Nanobody design against a Burkholderia Clp R domain-containing protein

The starting design was a 112-residue nanobody (VHH) set against a helical face of the target and a neighbouring loop. Every structure and binding outcome here was computed; none was measured.

Target sequence: MMLVDLAPLMNRLNAYTRRALGKGIGQCVAYGQYEISVEHLLVNLLDDDQADIPLLLHGRNVDAALVRHAIRQSIETRRTGNVGRPAFSPLLYDLLQDAWLIASVNLNESCIRSGAIMLALVARWNYYSLGKYAPTLGKLDRNLMRREFRQIRDVSIEAHLHVCVAG

Starting nanobody: EVQLVESGGGLVQAGGSLRLSCVASGITISDDYLAWYRQPPGNERDWVATIGEDITNYADSVKGRFTVSRDNAKNTLYLQMNSLEPEDTATYYCWDYFYEIWGQGTLVTVSS

The predicted pose of the binder on its target:
């Protein structure tokens, strides 16, 4: 169950993150899958090597292509045959709420950038690390990831995405 | 205050056409992933068509007859339905995947 209203939360996504979620929704629907998952979001957040998550992974010597491949494999094993409406997974709701808390409180960002999503994933790794892609991320440490975010914050394409629709 | 409102439904003869509209208020639907669903009498809601930024997809049963589109300036989603058949009879709903909201629906009845 979400702790906050969905519409205001979704309006906090920056343009990059919003587009990535939209692509993930489309993939879930096209494949006839039942849940729009963290994997559907993450795979699309890796699309642009100049965005937050690929830059963070590069800074931590994690091969983004290997991560992307493992996530795609995880998506491909999900149950298909859904002729109805897919739903957001509970983990995806939780991740977006955690990311907003990190973005607003720790990063003083007005929008959810994908780096905040990665920081949320790492901060509660035991909760989120359920997919086969998790080993490809290696031993990502919350404090090291925060330091790396500070290094890439101003050079990422997301540094210039200030506009998110609030309410 | 967040609403999706469908209109344009009605009674039409087989082979006819209708254009459905879904007007959004309280949200901006640009760049959203949006869909049309339909609920035939006594059945579950079935997917009809989906539109995203650069992607459109259709259920096999409507492909080639239905066209989904949107006008971001009017904050409106459309469904153009041609060559209607009695099995197209249903209440048609628009759906916004980002906000997880339905419209109230608009009834389409296709008579033989």
């Amino acid at each position: 169950m979400m702790l906050v209203d969905l519409a205001p939360l979704m309006n906090r996504l920056n343009a990059y993150t919003r587009r990535a979620l939209g692509k993930g929704i489309g993939q879930c629907v096209a494949y006839g899958q039942y849940e729009i998952s963290v994997e559907h979001l993450l795979v699309n957040l890796l699309d642009d090597d100049q965005a937050d998550i690929p830059l963070l992974l590069h800074g931590r010597n994690v091969d983004a292509a290997l991560v992307r491949h493992a996530i795609r494999q995880s998506i491909e094993t999900r149950r298909t045959g859904n002729v109805g409406r897919p739903a957001f997974s509970p983990l995806l709701y939780d991740l977006l709420q955690d990311a907003w808390l990190i973005a607003s409180v720790n990063l003083n960002e007005s929008c959810i950038r994908s780096g905040a999503i990665m920081l949320a994933l790492v901060a509660r790794w035991n909760y989120y690390s359920l997919g086969k892609y998790a080993p490809t991320l290696g031993k990502l440490d919350r404090n090291l990831m925060r330091r790396e975010f500070r290094q890439i914050r101003d050079v990422s394409i997301e540094a210039h995405l200030h506009v998110c629709v609030a309410g | 205050e967040v609403q999706l409102v469908e209109s344009g439904g009605g009674l039409v003869q087989a082979g006819g056409s209708l254009r459905l509209s879904c007007v959004a208020s309280g949200i901006t639907i640009s760049d959203d992933y949006l869909a049309w669903y339909r609920q035939p009498p006594g059945n579950e809601r079935d997917w009809v068509a989906t539109i995203g930024e650069d992607i459109t997809n259709y259920a096999d049963s409507v492909k080639g007859r239905f066209t989904v589109s949107r006008d971001n300036a009017k904050n409106t989603l459309y469904l153009q339905m041609n060559s209607l058949e009695p099995e197209d009879t249903a209440t048609y709903y628009c759906w916004d995947y980002f906000y997880e909201i339905w419209g109230q629906g608009t009834l389409v009845t296709v008579s033989s």

Numbering runs sequentially along each chain rather than by an antibody scheme. The binder's CDR3, from Y97 to E100, lay across the target's helices and reached its loop. In CDR1 and CDR2, D32 and E53 formed salt bridges with target R18 and R19, while framework Y37 and W102 rested on target R85. Each round edited the binder's best sequence so far, called the parent sequence, and was compared with it.

Round 1. T50W/I55E/E100M changed two CDR2 residues and one in CDR3. T50 had grazed target V29, I55 had no steady contact, and E100 had touched target L6 and F88 and hydrogen-bonded to Y93. Binding-wise, the variant was predicted to be greatly improved, and it became the parent sequence. W50 covered target V29 and A30, E55 brushed A30, and M100 kept L6 and F88 without the hydrogen bond. Added nonpolar packing probably helped, though this round could not apportion the credit.

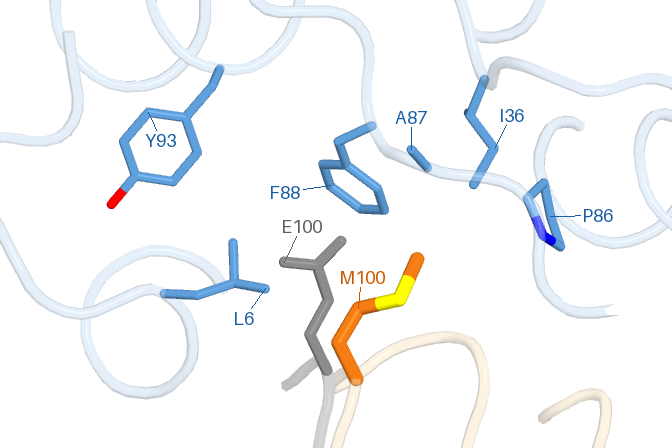
E100M near target L6, F88 and Y93, with the old side chain gray, the new one orange and target residues blue. Throughout, dashed lines are the polar contacts of just the one model drawn; the text counts only contacts that most of the models share.

Round 2. Y97H replaced a CDR3 tyrosine lying against target V29 and P86. With this edit, engagement was expected to be severely impaired. H97 touched target I25, I36, R85, P86 and F88 and hydrogen-bonded to the P86 backbone, while binder W50 lost A30. Despite those new contacts, a small polar ring may have been costly to bury in largely nonpolar surroundings.

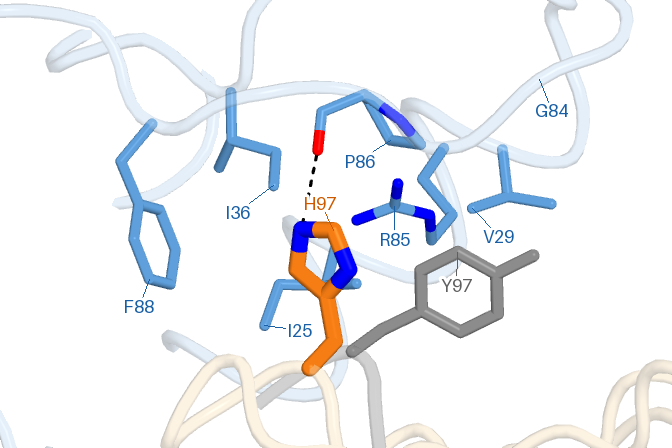
Y97H with target I25, V29, R85, P86 and F88.

Round 3. F98M replaced the CDR3 ring nestled among target M10, R18, L21, G22 and I25. The bottom line was poorer predicted binding. M98 retained all of these except G22. A flexible chain probably filled this helical hollow less well than a flat ring.

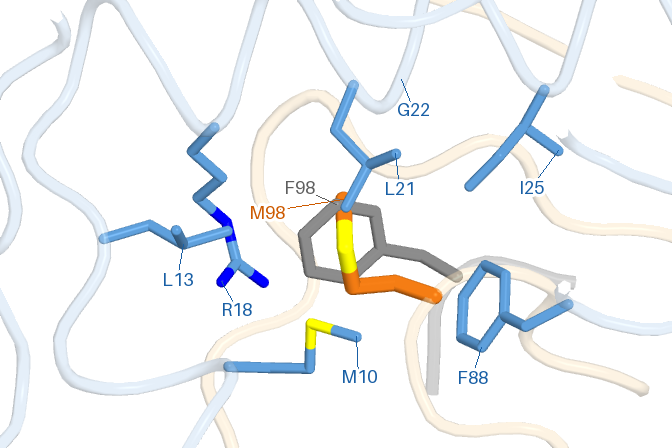
F98M among target M10, R18, L21, G22 and I25.

Round 4. F98G removed the same side chain altogether. Modelled binding was heavily impaired. No reliable placement of the binder emerged, consistent with the ring serving as an anchor, although glycine may also have loosened CDR3.

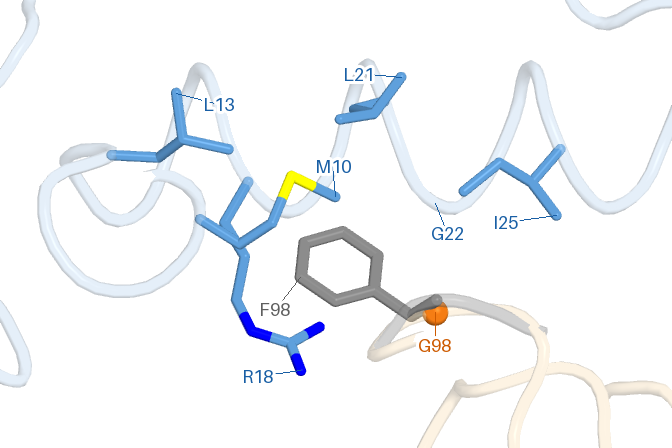
F98G laid onto the earlier design's pose, beside target M10, R18, L21 and I25.

Round 5. W50T/F98G/Y99N shrank W50, which covered target V29 and A30, along with F98 in the hollow and CDR3's Y99, which touched target A7 and M10 and hydrogen-bonded to N11. Engagement was predicted to be much weaker. The binder shifted, and all three replacements only skimmed the target. Lost aromatic packing was the likely cause.

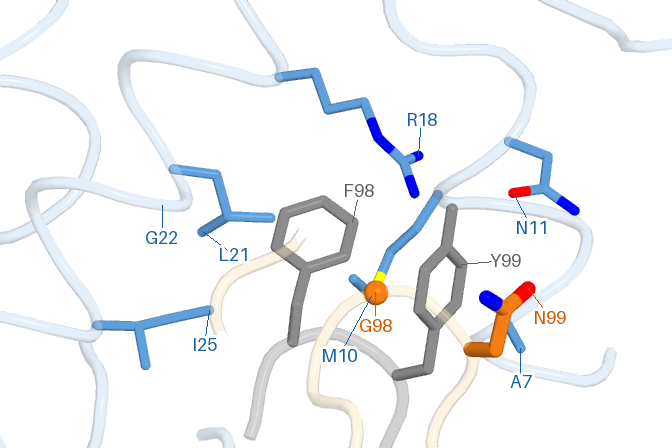
F98G/Y99N with target A7, M10, N11 and R18.

Round 6. Y33V/Y97L/F98D replaced CDR1's Y33, on target G26 and V29, together with Y97, on target V29 and P86, and F98. The computed result was far poorer binding. The complex had no dependable pose. A carboxylate would be ill suited to the mostly nonpolar hollow, but its effect could not be separated from the other edits.

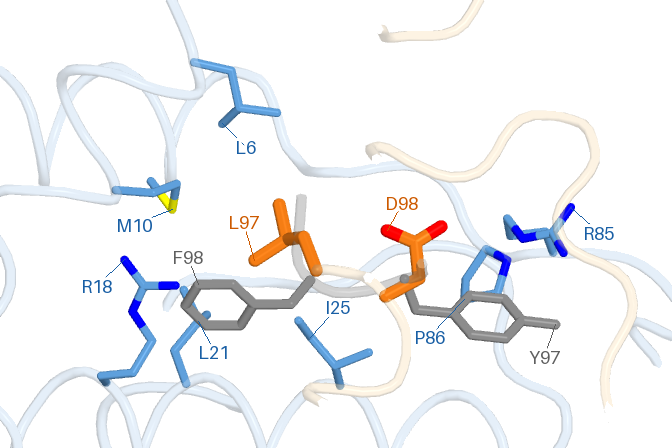
Y97L/F98D with target M10, R18, L21, I25 and P86.

Round 7. Y97M exchanged the tyrosine on target V29 and P86 for methionine. Predicted binding was improved, and the variant became the parent sequence. The binder shifted: M97 settled on target I25 and G26, Y33 moved to target G22 and K23, and framework D46 reached target V83. A pliable nonpolar side chain may have allowed a better overall seating.

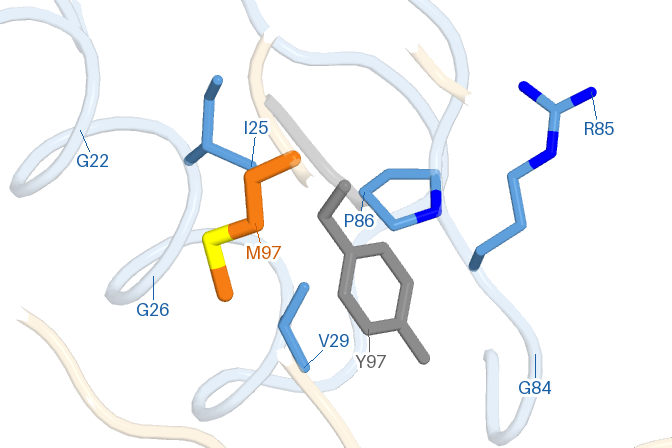
Y97M with target I25, G26, V29 and P86.

Round 8. N57Y enlarged a CDR2 residue that just reached target A30. On taking this edit, the binder was expected to engage less well. Y57 found no steady partner, and so slight a change in contacts did not explain the decline.

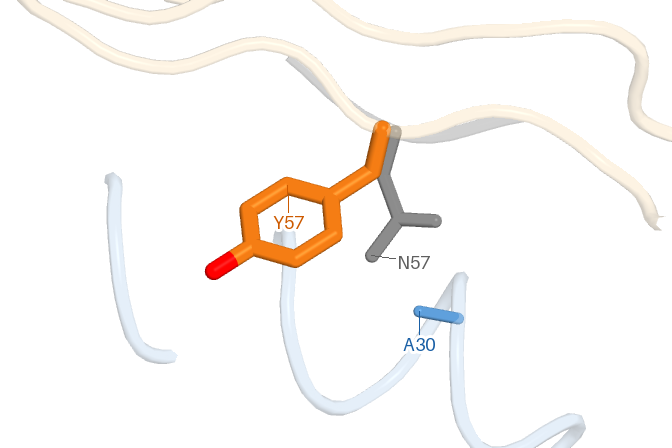
N57Y beside target A30.

Round 9. D31Y/Y33T/Y99Q altered CDR1's D31, which grazed target R18 and V165, Y33 on target G22 and K23, and Y99 on target A7, M10 and N11. The prediction came down to much poorer binding. Y31 made no lasting contact, T33 touched G22 and hydrogen-bonded to its backbone, and Q99 only brushed the surface. The new bond apparently could not offset the loss of two packed rings.

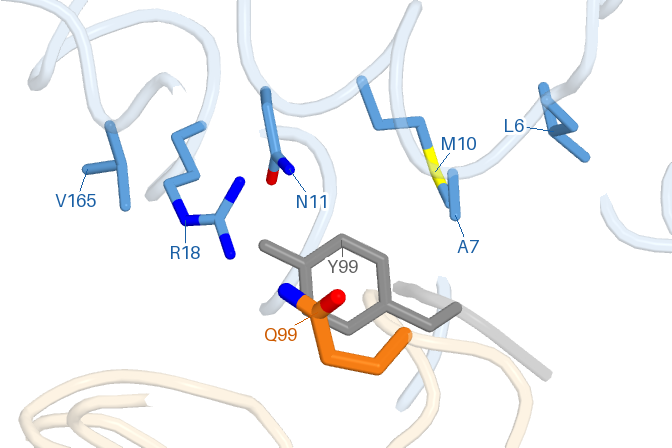
Y99Q with target A7, M10, N11 and R18.

Round 10. W50T reverted the tryptophan, which by then lay on target G26 and V29 and hydrogen-bonded to the G26 backbone. Computed binding was sharply impaired. T50 scarcely reached either residue. This isolated the value of W50, whose broad ring probably suited the helix surface left open by glycine.

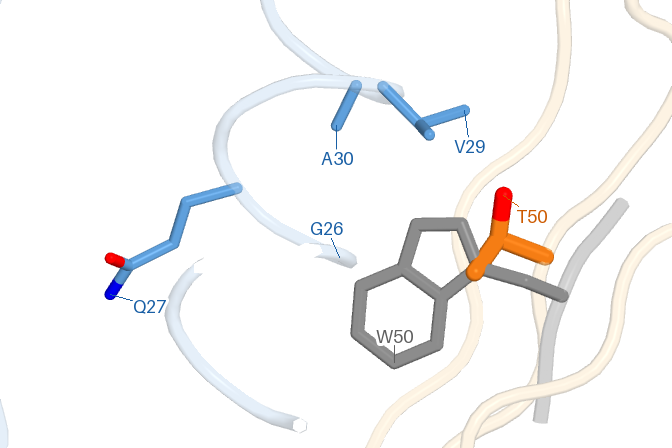
W50T with target G26, V29 and A30.

Round 11. D31G/Y33G/N57A trimmed D31, near target R18 and V165, Y33, on target G22 and K23, and N57, near target A30. Engagement was expected to suffer badly. Neither glycine held a contact, A57 still grazed A30, and binder W50 lost its hydrogen bond and its packing on target V29. Lost surface and a floppier CDR1 may both have contributed.

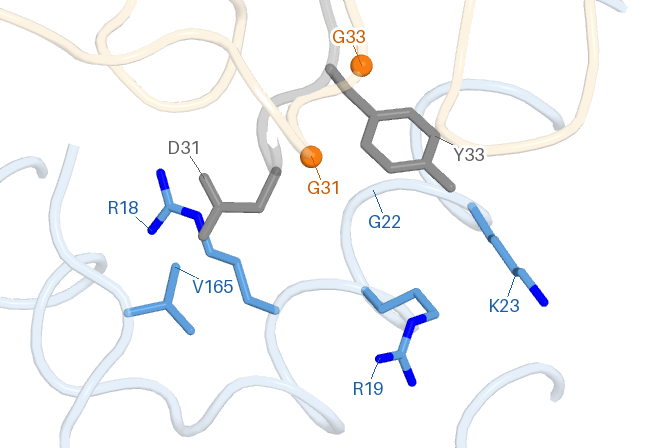
D31G/Y33G with target R18, G22, K23 and V165.

Round 12. M97F put a ring in place of the methionine on target I25 and G26. The bottom line was roughly unaffected predicted binding, and M97 stayed. F97 touched the same residues, suggesting that nonpolar bulk mattered here more than exact shape.

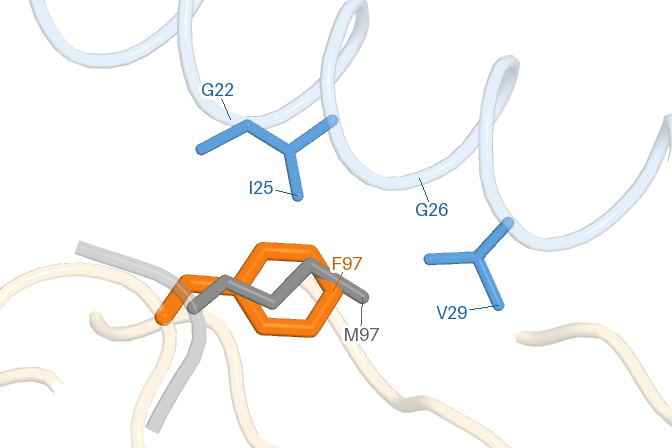
M97F with target I25 and G26.

Round 13. D32E/N57Y/M97Y changed D32, salt-bridged to target R18, N57, at the edge of target A30, and M97, on target I25 and G26. Binding-wise, the variant was predicted to be improved, and it became the parent sequence. E32 kept the salt bridge, Y57 lay on target G26 and A30, and Y97 on target I25 and V29. The binder's F98 backbone gained a hydrogen bond to target N11, while W50 lost its bond to G26. Since N57Y alone had hurt and Y97M had earlier helped, the edits may have depended on their context; none could be credited individually.

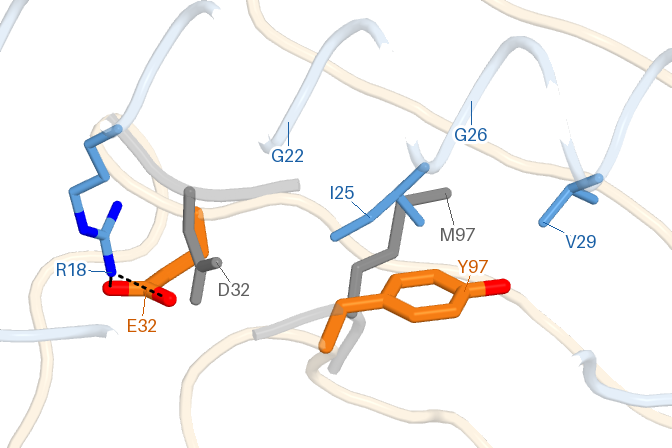
D32E/M97Y with target R18, I25, G26 and V29.

Round 14. W50T/Y57N/M100E reverted W50, on target G26, Y57, on target G26 and A30, and M100, on target L6, A7, M10 and F88. With these edits, modelled engagement was impaired. T50 grazed target V29, N57 kept A30, and E100 held only L6. Losing W50 could have sufficed, though glutamate also seemed a poor match for its nonpolar patch.

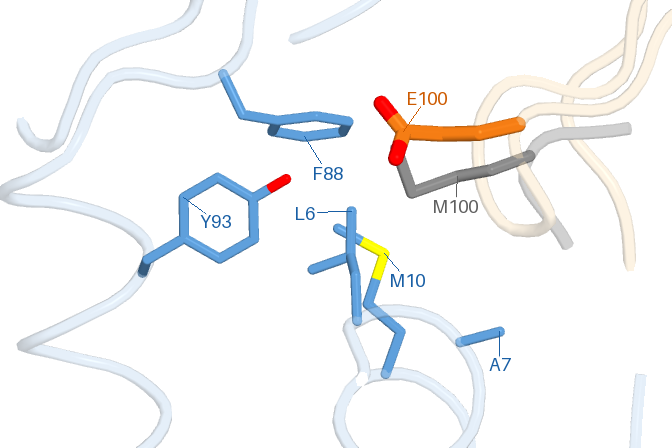
M100E with target L6, A7, M10 and F88.

Round 15. E55L replaced a CDR2 glutamate in marginal contact with target K23. Overall, predicted binding was essentially unaffected, and E55 was retained. L55 had no steady partner, so this peripheral position probably contributed little.

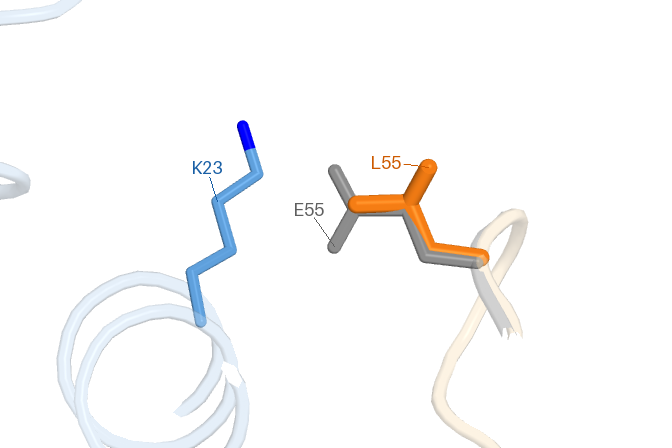
E55L beside target K23.

Round 16. D31N/F98Y/Y99S changed D31, whose backbone hydrogen-bonded to target R18, F98 in the hollow, and Y99 on target N11. Computed binding was impaired. N31 kept its bond and touched target V165. Y98 hydrogen-bonded to the backbone of target R18 and G22 but lost I25 and the bond to N11, while S99 barely reached target A7. The added polar bonds seemingly did not repay the lost packing.

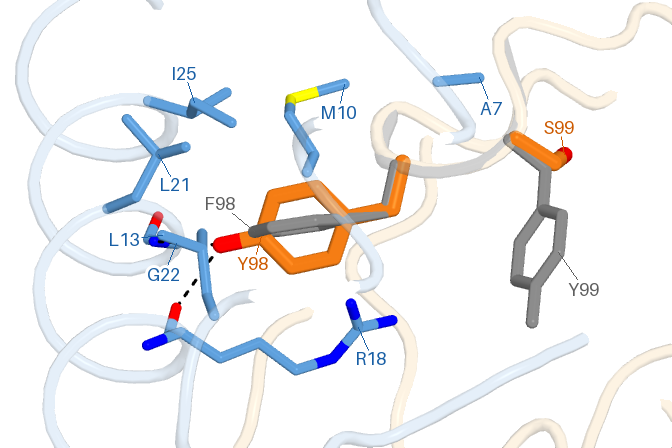
F98Y/Y99S with target A7, R18, G22 and I25.

Round 17. Y33E/E55D/F98I replaced Y33 on target G22, E55 near target K23, and F98 in the hollow. Engagement was expected to weaken. E33 formed a salt bridge with target R18 while binder E32 lost its own, and D55 made no steady contact. I98 touched target A7, M10 and R18 but missed L21, G22 and I25. The likely cost was an underfilled hollow, with no net gain in salt bridges.

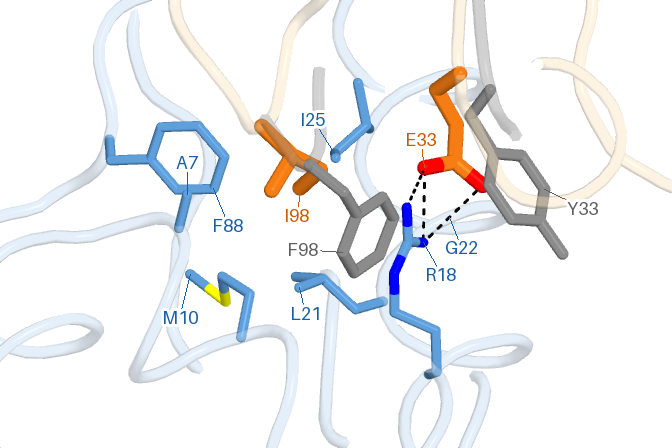
Y33E/F98I with target M10, R18, L21, G22 and I25.

The best design came from round 13 and differed from the start by D32E/T50W/I55E/N57Y/E100M. It was predicted to bind far better than the start, with a confidently modelled interface.

Final nanobody: EVQLVESGGGLVQAGGSLRLSCVASGITISDEYLAWYRQPPGNERDWVAWIGEDETYYADSVKGRFTVSRDNAKNTLYLQMNSLEPEDTATYYCWDYFYMIWGQGTLVTVSS

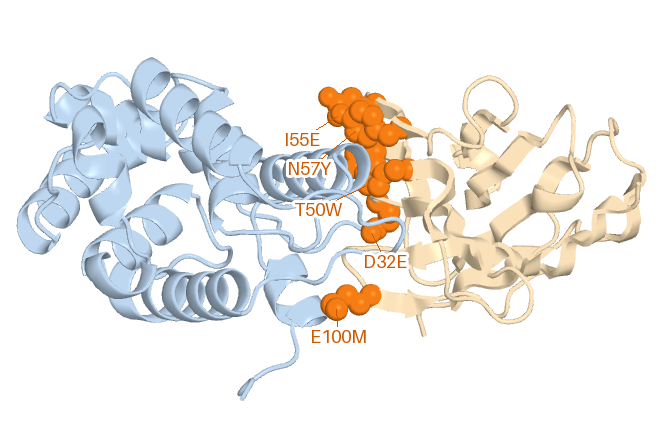
The final complex, with the target pale blue, the binder pale orange and side chains differing from the start shown as orange spheres.

For this target, the predictions favored broad nonpolar packing on the helices, flanked by acidic residues. Single edits gave the clearest support to binder F98, among target M10, R18, L21, G22 and I25, and to W50, near target G26. Binder position 97, beside target I25, accepted methionine, phenylalanine or tyrosine, with the preference depending on context. Binder Y33 on target G22, Y99 on target N11, and M100 on target L6 and F88 were supported only by combined edits, as was Y57.

Around that core, the favored model paired binder E32 with target R18, and E53 and D54 with target R19. Untested framework contacts placed Y37 and W102 on target R85 and W47 on target V29 and A30. Binder position 55 appeared tolerant. The predictions argued against shrinking the interface aromatics, placing histidine at 97, or giving up nonpolar packing for an extra hydrogen bond.